Designing a minibinder for a STAS domain-containing protein

The target is a STAS domain-containing protein from a Planctomycetaceae bacterium.

Target sequence: MADKDLVTTEVVDGVTILSFSANQVSLTESVMPLVSSAFLAAADADPPKVVLDMGNVAFFSSSFIEVMFRLWNRINKCENSGFAISGLNAYCKEILEVTNLTTVWNVYSTRDEAVAALRDA

Starting binder: SRAKREARALWKIISAQLVGISEAKLAFVDDLFQRLVNGISDDPDNPDNLDEEFIVNLFLQLEAEQAAKLQQ

Modelled complex:
């Protein structure tokens, strides 16, 4: 039986918070099926307001960004939906900046700021 | 498909405009765009597909943002 979840899910004020249970996680191909499953389950909320807290993430592969797009594509079709990212380290933030994804997704320093932004939307 | 050709053309434009980044980051960006283009599907019954119009509109937005950065 699976006793340990890499992806942690919480709900605060109607906002689903996705985070990671281990410090300094590398989000690579080997864990993508688990990450993808947890992320797409978050899209089932009504309405789907999702904060992705990257505070424990050291690195990610391009496949992780693809998973983020699949999540966003699914929730973006729903009314009152929202998606926000928090806690990016400098490396991860630069990756989103060079791809211009920081113009598509709202990035916050803390999960509390991201939650407040989606709650008030 | 037409959407895939259009997305690949936008990807080439975006990639040509990326300056001052490392080869490793350029490879990351190239791999990302390739994954997104390859994930495009016109099957409306597949809940995991990347919608063709959504991806093309996204790449148009990203190209416009990159072009604006170069005007600085």
């Amino acid at each position: 039986m699976a006793d340990k979840d890499l992806v942690t899910t919480e709900v605060v004020d109607g906002v689903t918070i996705l985070s990671f249970s281990a410090n300094q996680v590398s989000l690579t191909e080997s864990v993508m099926p688990l990450v993808s499953s947890a992320f797409l389950a978050a899209a089932d909320a009504d309405p789907p307001k999702v904060v992705l807290d990257m505070g424990n993430v050291a690195f990610f592969s391009s496949s992780f960004i693809e998973v983020m797009f699949r999540l966003w594509n699914r929730i973006n079709k729903c009314e009152n939906s929202g998606f926000a990212i928090s806690g990016l380290n400098a490396y991860c933030k630069e990756i989103l900046e060079v791809t211009n994804l920081t113009t598509v997704w709202n990035v916050y320093s803390t999960r509390d700021e991201a939650v407040a932004a989606l709650r008030d939307a | 498909s037409r959407a895939k050709r259009e997305a690949r053309a936008l990807w080439k434009i975006i990639s040509a405009q990326l300056v001052g980044i490392s080869e490793a980051k350029l490879a990351f960006v190239d791999d990302l765009f390739q994954r997104l283009v390859n994930g495009i599907s016109d099957d409306p019954d597949n809940p995991d597909n990347l919608d063709e119009e959504f991806i093309v509109n996204l790449f148009l937005q990203l190209e416009a943002e990159q072009a604006a950065k170069l005007q600085q």

The structures and binding effects described here may be plausible, but all are computed predictions rather than measurements.

What does E23→P/F54→K do to the starting binder? Its E23, in helix 2, makes no lasting contact with the target, while F54, in helix 3, rests against the target's F69 and W72.

Prediction: The pair is tolerated without a gain, so the starting design remains the current lead. P23 stays off the target, and K54 lies against target F69 and hydrogen bonds to N73. Lysine's long carbon chain and polar tip may together make up for the missing ring.

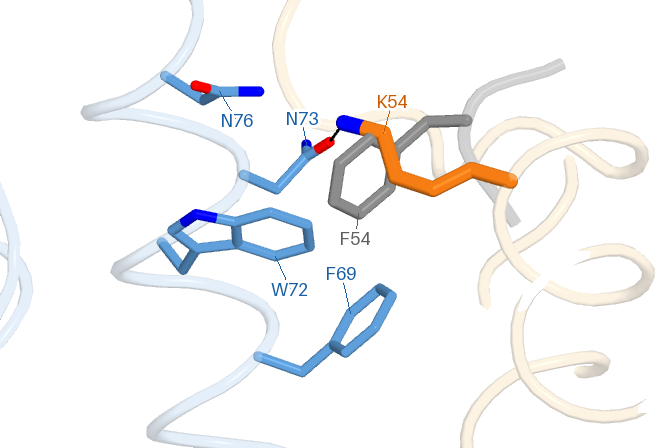
F54→K beside target F69, W72, N73 and N76, with the old side chain in gray, the new one in orange and target residues in blue. These views use one predicted model apiece and draw its polar contacts as dashes; the text goes by what most predictions agree on, which may be fewer bonds.

How does L32→N fare? This helix 2 leucine sits against the target's I65 and T99.

Prediction: The variant is inferior by the score and cannot be placed reliably on the target. A polar amide is probably a poor substitute for leucine against this largely nonpolar patch.

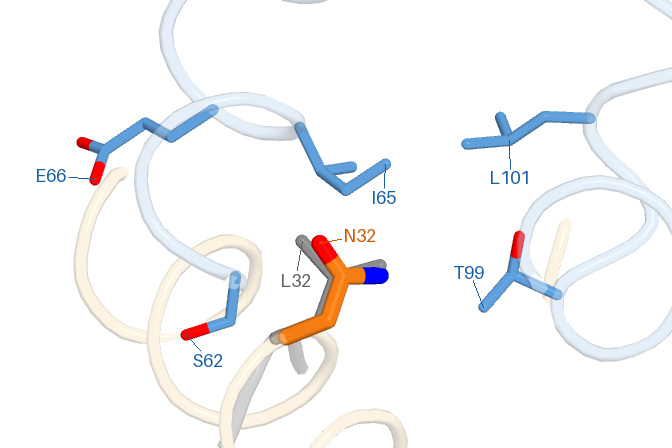
L32→N, shown with target S62, I65, E66, T99 and L101.

What follows from L36→I, one turn further along helix 2, where the leucine touches the target's F69?

Prediction: The mutation is advantageous, and this variant becomes the current lead. I36 reaches target E66 as well as F69. In helix 3, binder D51 gains a backbone hydrogen bond to target N73 and a salt bridge to K77, and binder F54 meets target N76. Isoleucine branches closer to the backbone than leucine, which may let both helices settle more snugly.

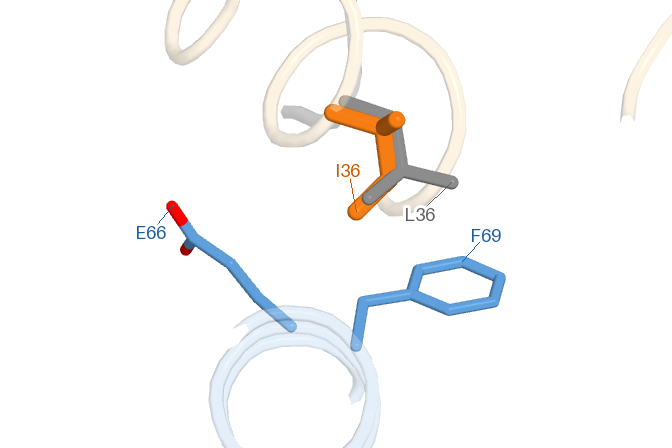
L36→I next to target E66 and F69.

What is the effect of K25→H/G39→S, both in helix 2? K25 lies against the target's E94 and forms a salt bridge with it, while G39 only grazes target R70.

Prediction: Together they are damaging. H25 touches target E94 and V98 without the salt bridge, and S39 hydrogen bonds to target E66 and R70. Binder D51 loses its bridge to target K77. New hydrogen bonds may not repay the cost of stripping water from polar groups, though neither mutation can be blamed alone.

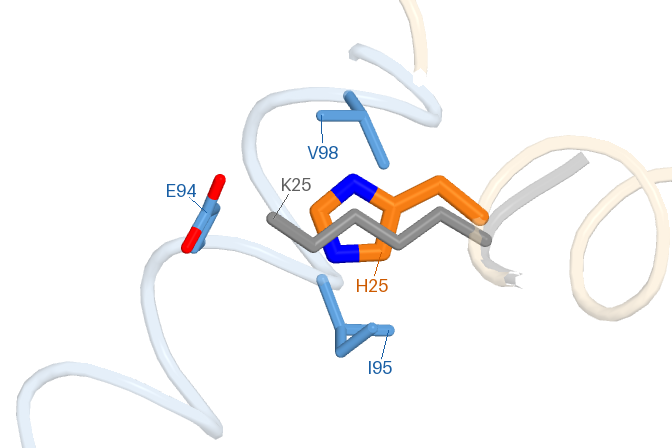
K25→H among target E94, I95 and V98.

How does the binder respond to V29→L/L58→F? V29 in helix 2 brushes the target's V98 and T99, and L58 in helix 3 nestles among target F69, W72 and V104.

Prediction: By the score this variant is far inferior, and no dependable model of the complex emerges. Both mutations add bulk, so crowding is a plausible cause, but it could arise at either site.

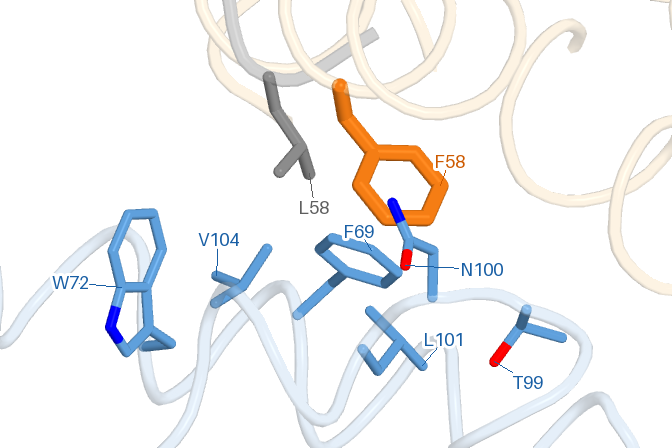
L58→F with nearby target residues, including F69, W72 and V104.

What happens with E63→M/Q71→N? Both positions are in helix 3, and neither original residue touches the target consistently.

Prediction: The variant is far superior by the score and becomes the current lead, carrying both mutations along with I36. M63 rests on target T99, while N71 stays free. Binder E52 gains a salt bridge to target R70, and binder K25 and L32 reach target V98 and E66, respectively. Some contacts lapse, including that of binder I36 with target F69. Replacing a charge with a flexible, nonpolar chain may help seat helix 3, although this pair does not separate the two mutations.

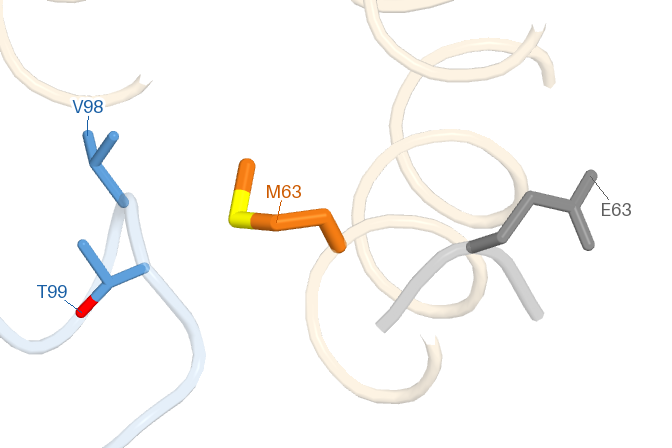
E63→M near target V98 and T99, with the old binder laid onto the new pose.

What comes of I21→V/K25→H? I21 is a loop residue with no regular target partner, and K25 now touches target V98 as well as pairing with E94.

Prediction: The combination is strongly damaging. V21 skims target V98, and H25 stays against E94 and V98 but forms no salt bridge. Further away, binder E52 parts from target R70, and binder I55 from target F69. Histidine at 25 has now appeared in two inferior variants, which casts suspicion on it, but each time it comes with another mutation.

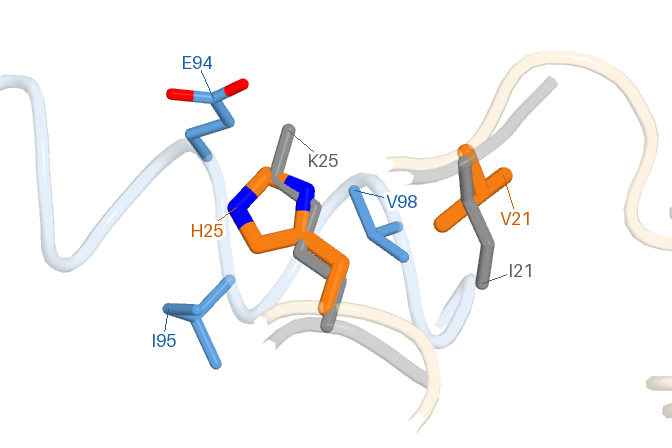
I21→V/K25→H, shown with target E94, I95 and V98.

How does F28→S/L32→N affect the design? In helix 2, F28 spreads across the target's F60, S61, S62, I65 and I95, and L32 meets target I65 and E66.

Prediction: This variant is far inferior by the score, and its position on the target is uncertain. Small polar side chains probably leave the patch around target I65 poorly covered. Since L32→N is damaging by itself in the starting design, the share due to F28→S is unknown.

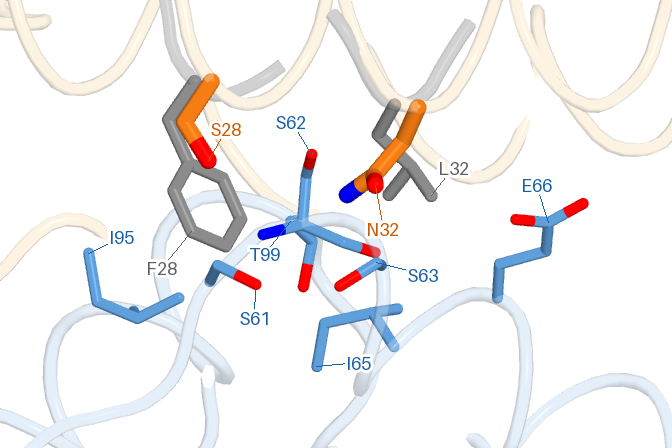
F28→S/L32→N near target S62, I65, E66 and I95, with the variant laid onto the earlier design's pose.

What about K25→F/F28→L? These replace the helix 2 lysine paired with target E94 and the ring that spans target F60 to S62, I65 and I95.

Prediction: The two are tolerated, leaving the current lead in place. F25 lies against target Y91, E94 and V98, while L28 keeps only I95. The new ring may offset what is lost at 28, or a nonpolar leucine may simply be enough there.

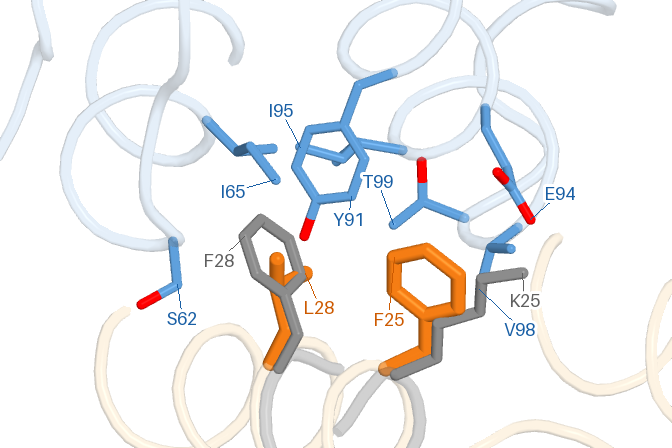
K25→F/F28→L with target residues including I65, Y91, E94, I95 and V98.

What does I36→L, a return to the starting residue, do in this setting? In the current lead, this helix 2 isoleucine leans on the target's E66.

Prediction: The reversal is strongly damaging. L36 contacts target F69 instead of E66, binder L32 also leaves E66, and the salt bridges from binder D51 and E52 to target K77 and R70 disappear. The two side chains are the same size, so branching appears to influence how the whole binder sits.

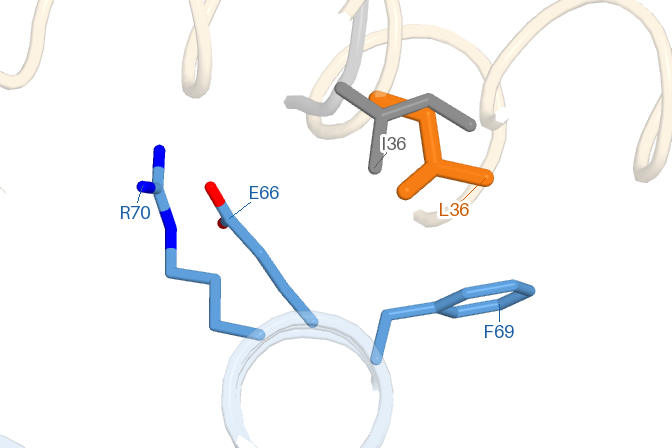
I36→L beside target E66, F69 and R70.

How does K69→S turn out? Near the end of helix 3, the binder's K69 hydrogen bonds to N100 in a target loop.

Prediction: By the score, the serine variant is far inferior. S69 finds no stable partner, and the salt bridges of binder D51 and E52 are again lost. Serine is probably too short to reach target N100, and releasing this end of the helix may shift the rest.

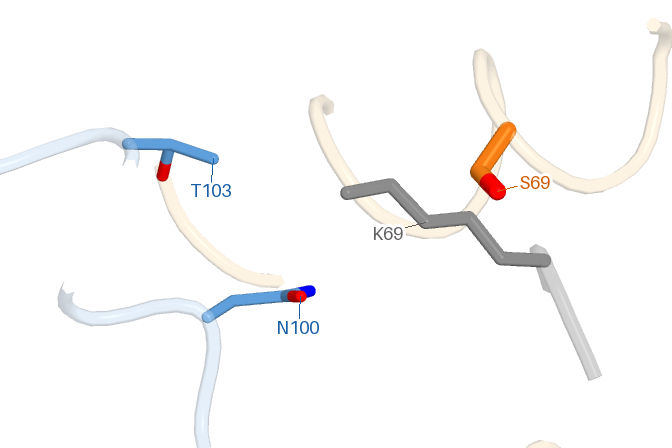
K69→S near target N100 and T103.

What results from L32→I/I55→V? L32 in helix 2 touches the target's I65 and E66, and I55 in helix 3 lies against target F69, R70 and N73.

Prediction: The pair is damaging. I32 keeps target I65 but trades E66 for S62, and V55 no longer reaches target R70. Binder L58 also slips off target F69. Altered branching at 32, a shorter chain at 55, or both may loosen a close fit.

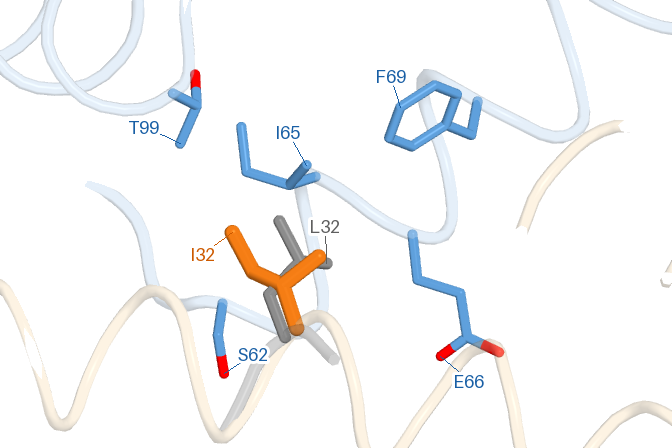
L32→I among target S62, I65, E66, F69 and T99.

Where does D51→I/F54→L leave the design? In helix 3, D51 forms a salt bridge with the target's K77, and F54 rests on target W72 and N73.

Prediction: It is inferior to the current lead by the score. I51 touches target N73 but has no charge to pair with K77, and L54 makes only glancing contact with N73. Either the lost bridge or the reduced packing could be responsible, although the earlier lysine variant suggests that a ring at 54 is not always needed.

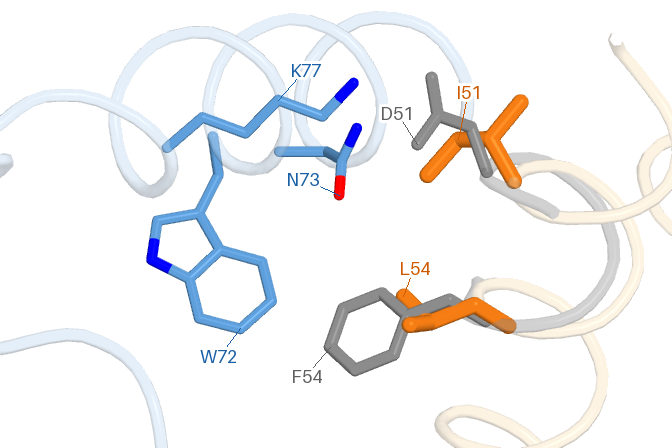
D51→I/F54→L alongside target W72, N73 and K77.

What does M63→H change? This helix 3 methionine lies against the target's T99.

Prediction: The mutation is strongly damaging. H63 has no persistent hold on the target, and several contacts revert to their state before methionine arrived, with binder E52 losing target R70 and binder I36 regaining target F69. N71 is still present, so the result supports M63 as the main source of the earlier gain. Its flexible, nonpolar chain seems to suit this spot better than histidine or glutamate.

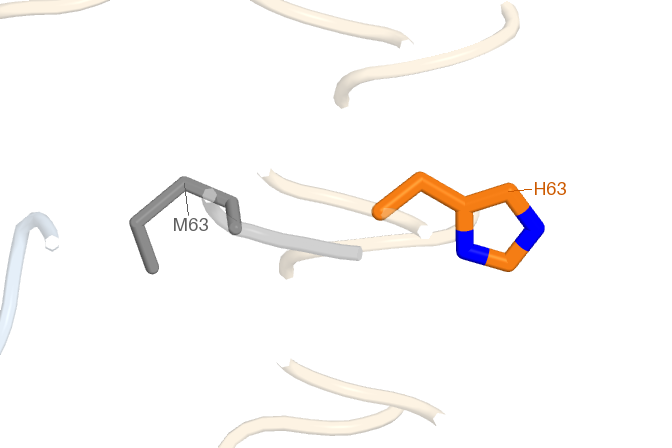
M63→H, with the old binder laid onto the new pose and no target residue close enough to be drawn.

How does R35→L compare with the current lead? R35, in helix 2, forms a salt bridge with the target's E29, hydrogen bonds to S62 and lies along S62 and S63.

Prediction: Leucine is tolerated but is not carried forward. L35 still covers target S62 and S63, though arginine's polar links are gone and binder D51 lets go of S62. Covering this surface may matter more than making those bonds.

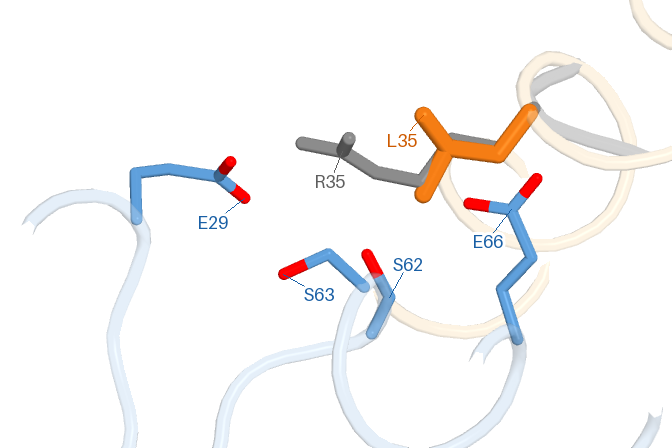
R35→L with target E29, S62, S63 and E66.

What does K25→L do by itself? The helix 2 lysine touches the target's V98 and pairs with E94.

Prediction: The variant is about level by the score, so the current lead stands. L25 only brushes target E94, I95 and V98, and binder Q66 loses its hydrogen bond to the backbone of target E97. The salt bridge thus looks dispensable, and its loss alone is unlikely to explain the two K25→H variants.

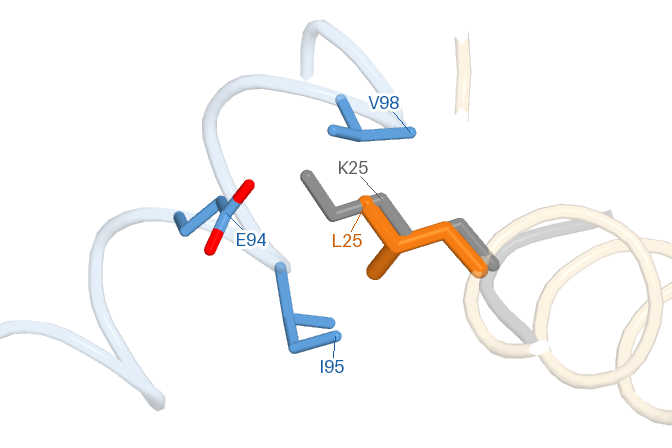
K25→L beside target E94, I95 and V98.

The best design overall carries L36→I/E63→M/Q71→N. It is far superior to the start by the score, and its interface is predicted with confidence.

Final binder: SRAKREARALWKIISAQLVGISEAKLAFVDDLFQRIVNGISDDPDNPDNLDEEFIVNLFLQLMAEQAAKLNQ

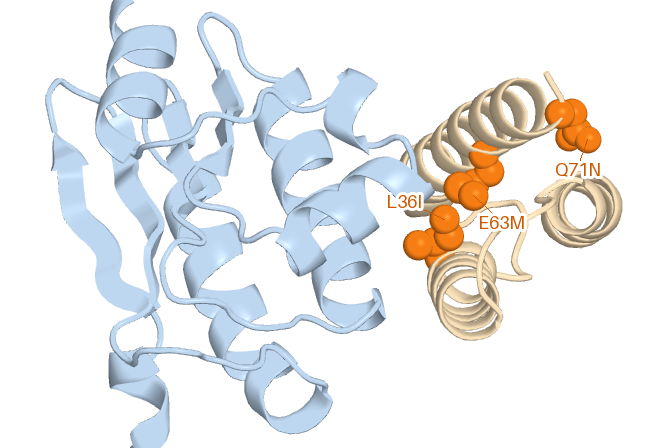
The whole final complex, with the target in pale blue, the binder in pale orange and the side chains changed by L36→I/E63→M/Q71→N as orange spheres.

Against this target, the predictions favor two helices with closely fitted nonpolar side chains. On binder helix 2, F28 and L32 cover the patch around target I65, and position 36 does better with isoleucine than leucine beside target E66. On helix 3, binder F54, I55, L58 and F59 cover the region around target F69 and W72, L62 meets target L101 and V104, and methionine is favored at 63 against target T99. Of these, positions 32, 36 and 63 have the support of single mutations, while the others rest on paired mutations or modelled contacts alone.

Among polar contacts, the predictions favor a long hydrogen bond donor at binder position 69 to reach target N100. Acidic residues at binder 51 and 52 pair with target K77 and R70, and these bridges often vanish in inferior variants, though neither is tested alone. Binder positions 25 and 35 are more forgiving, as each accepts leucine in place of a salt bridge. The predictions argue against asparagine at 32, leucine at 36, histidine at 63 and serine at 69. With less certainty about the cause, they also discourage histidine at 25, serine at 28, added bulk at 29 and 58 together, and trimming the side chains that face target F69 and W72.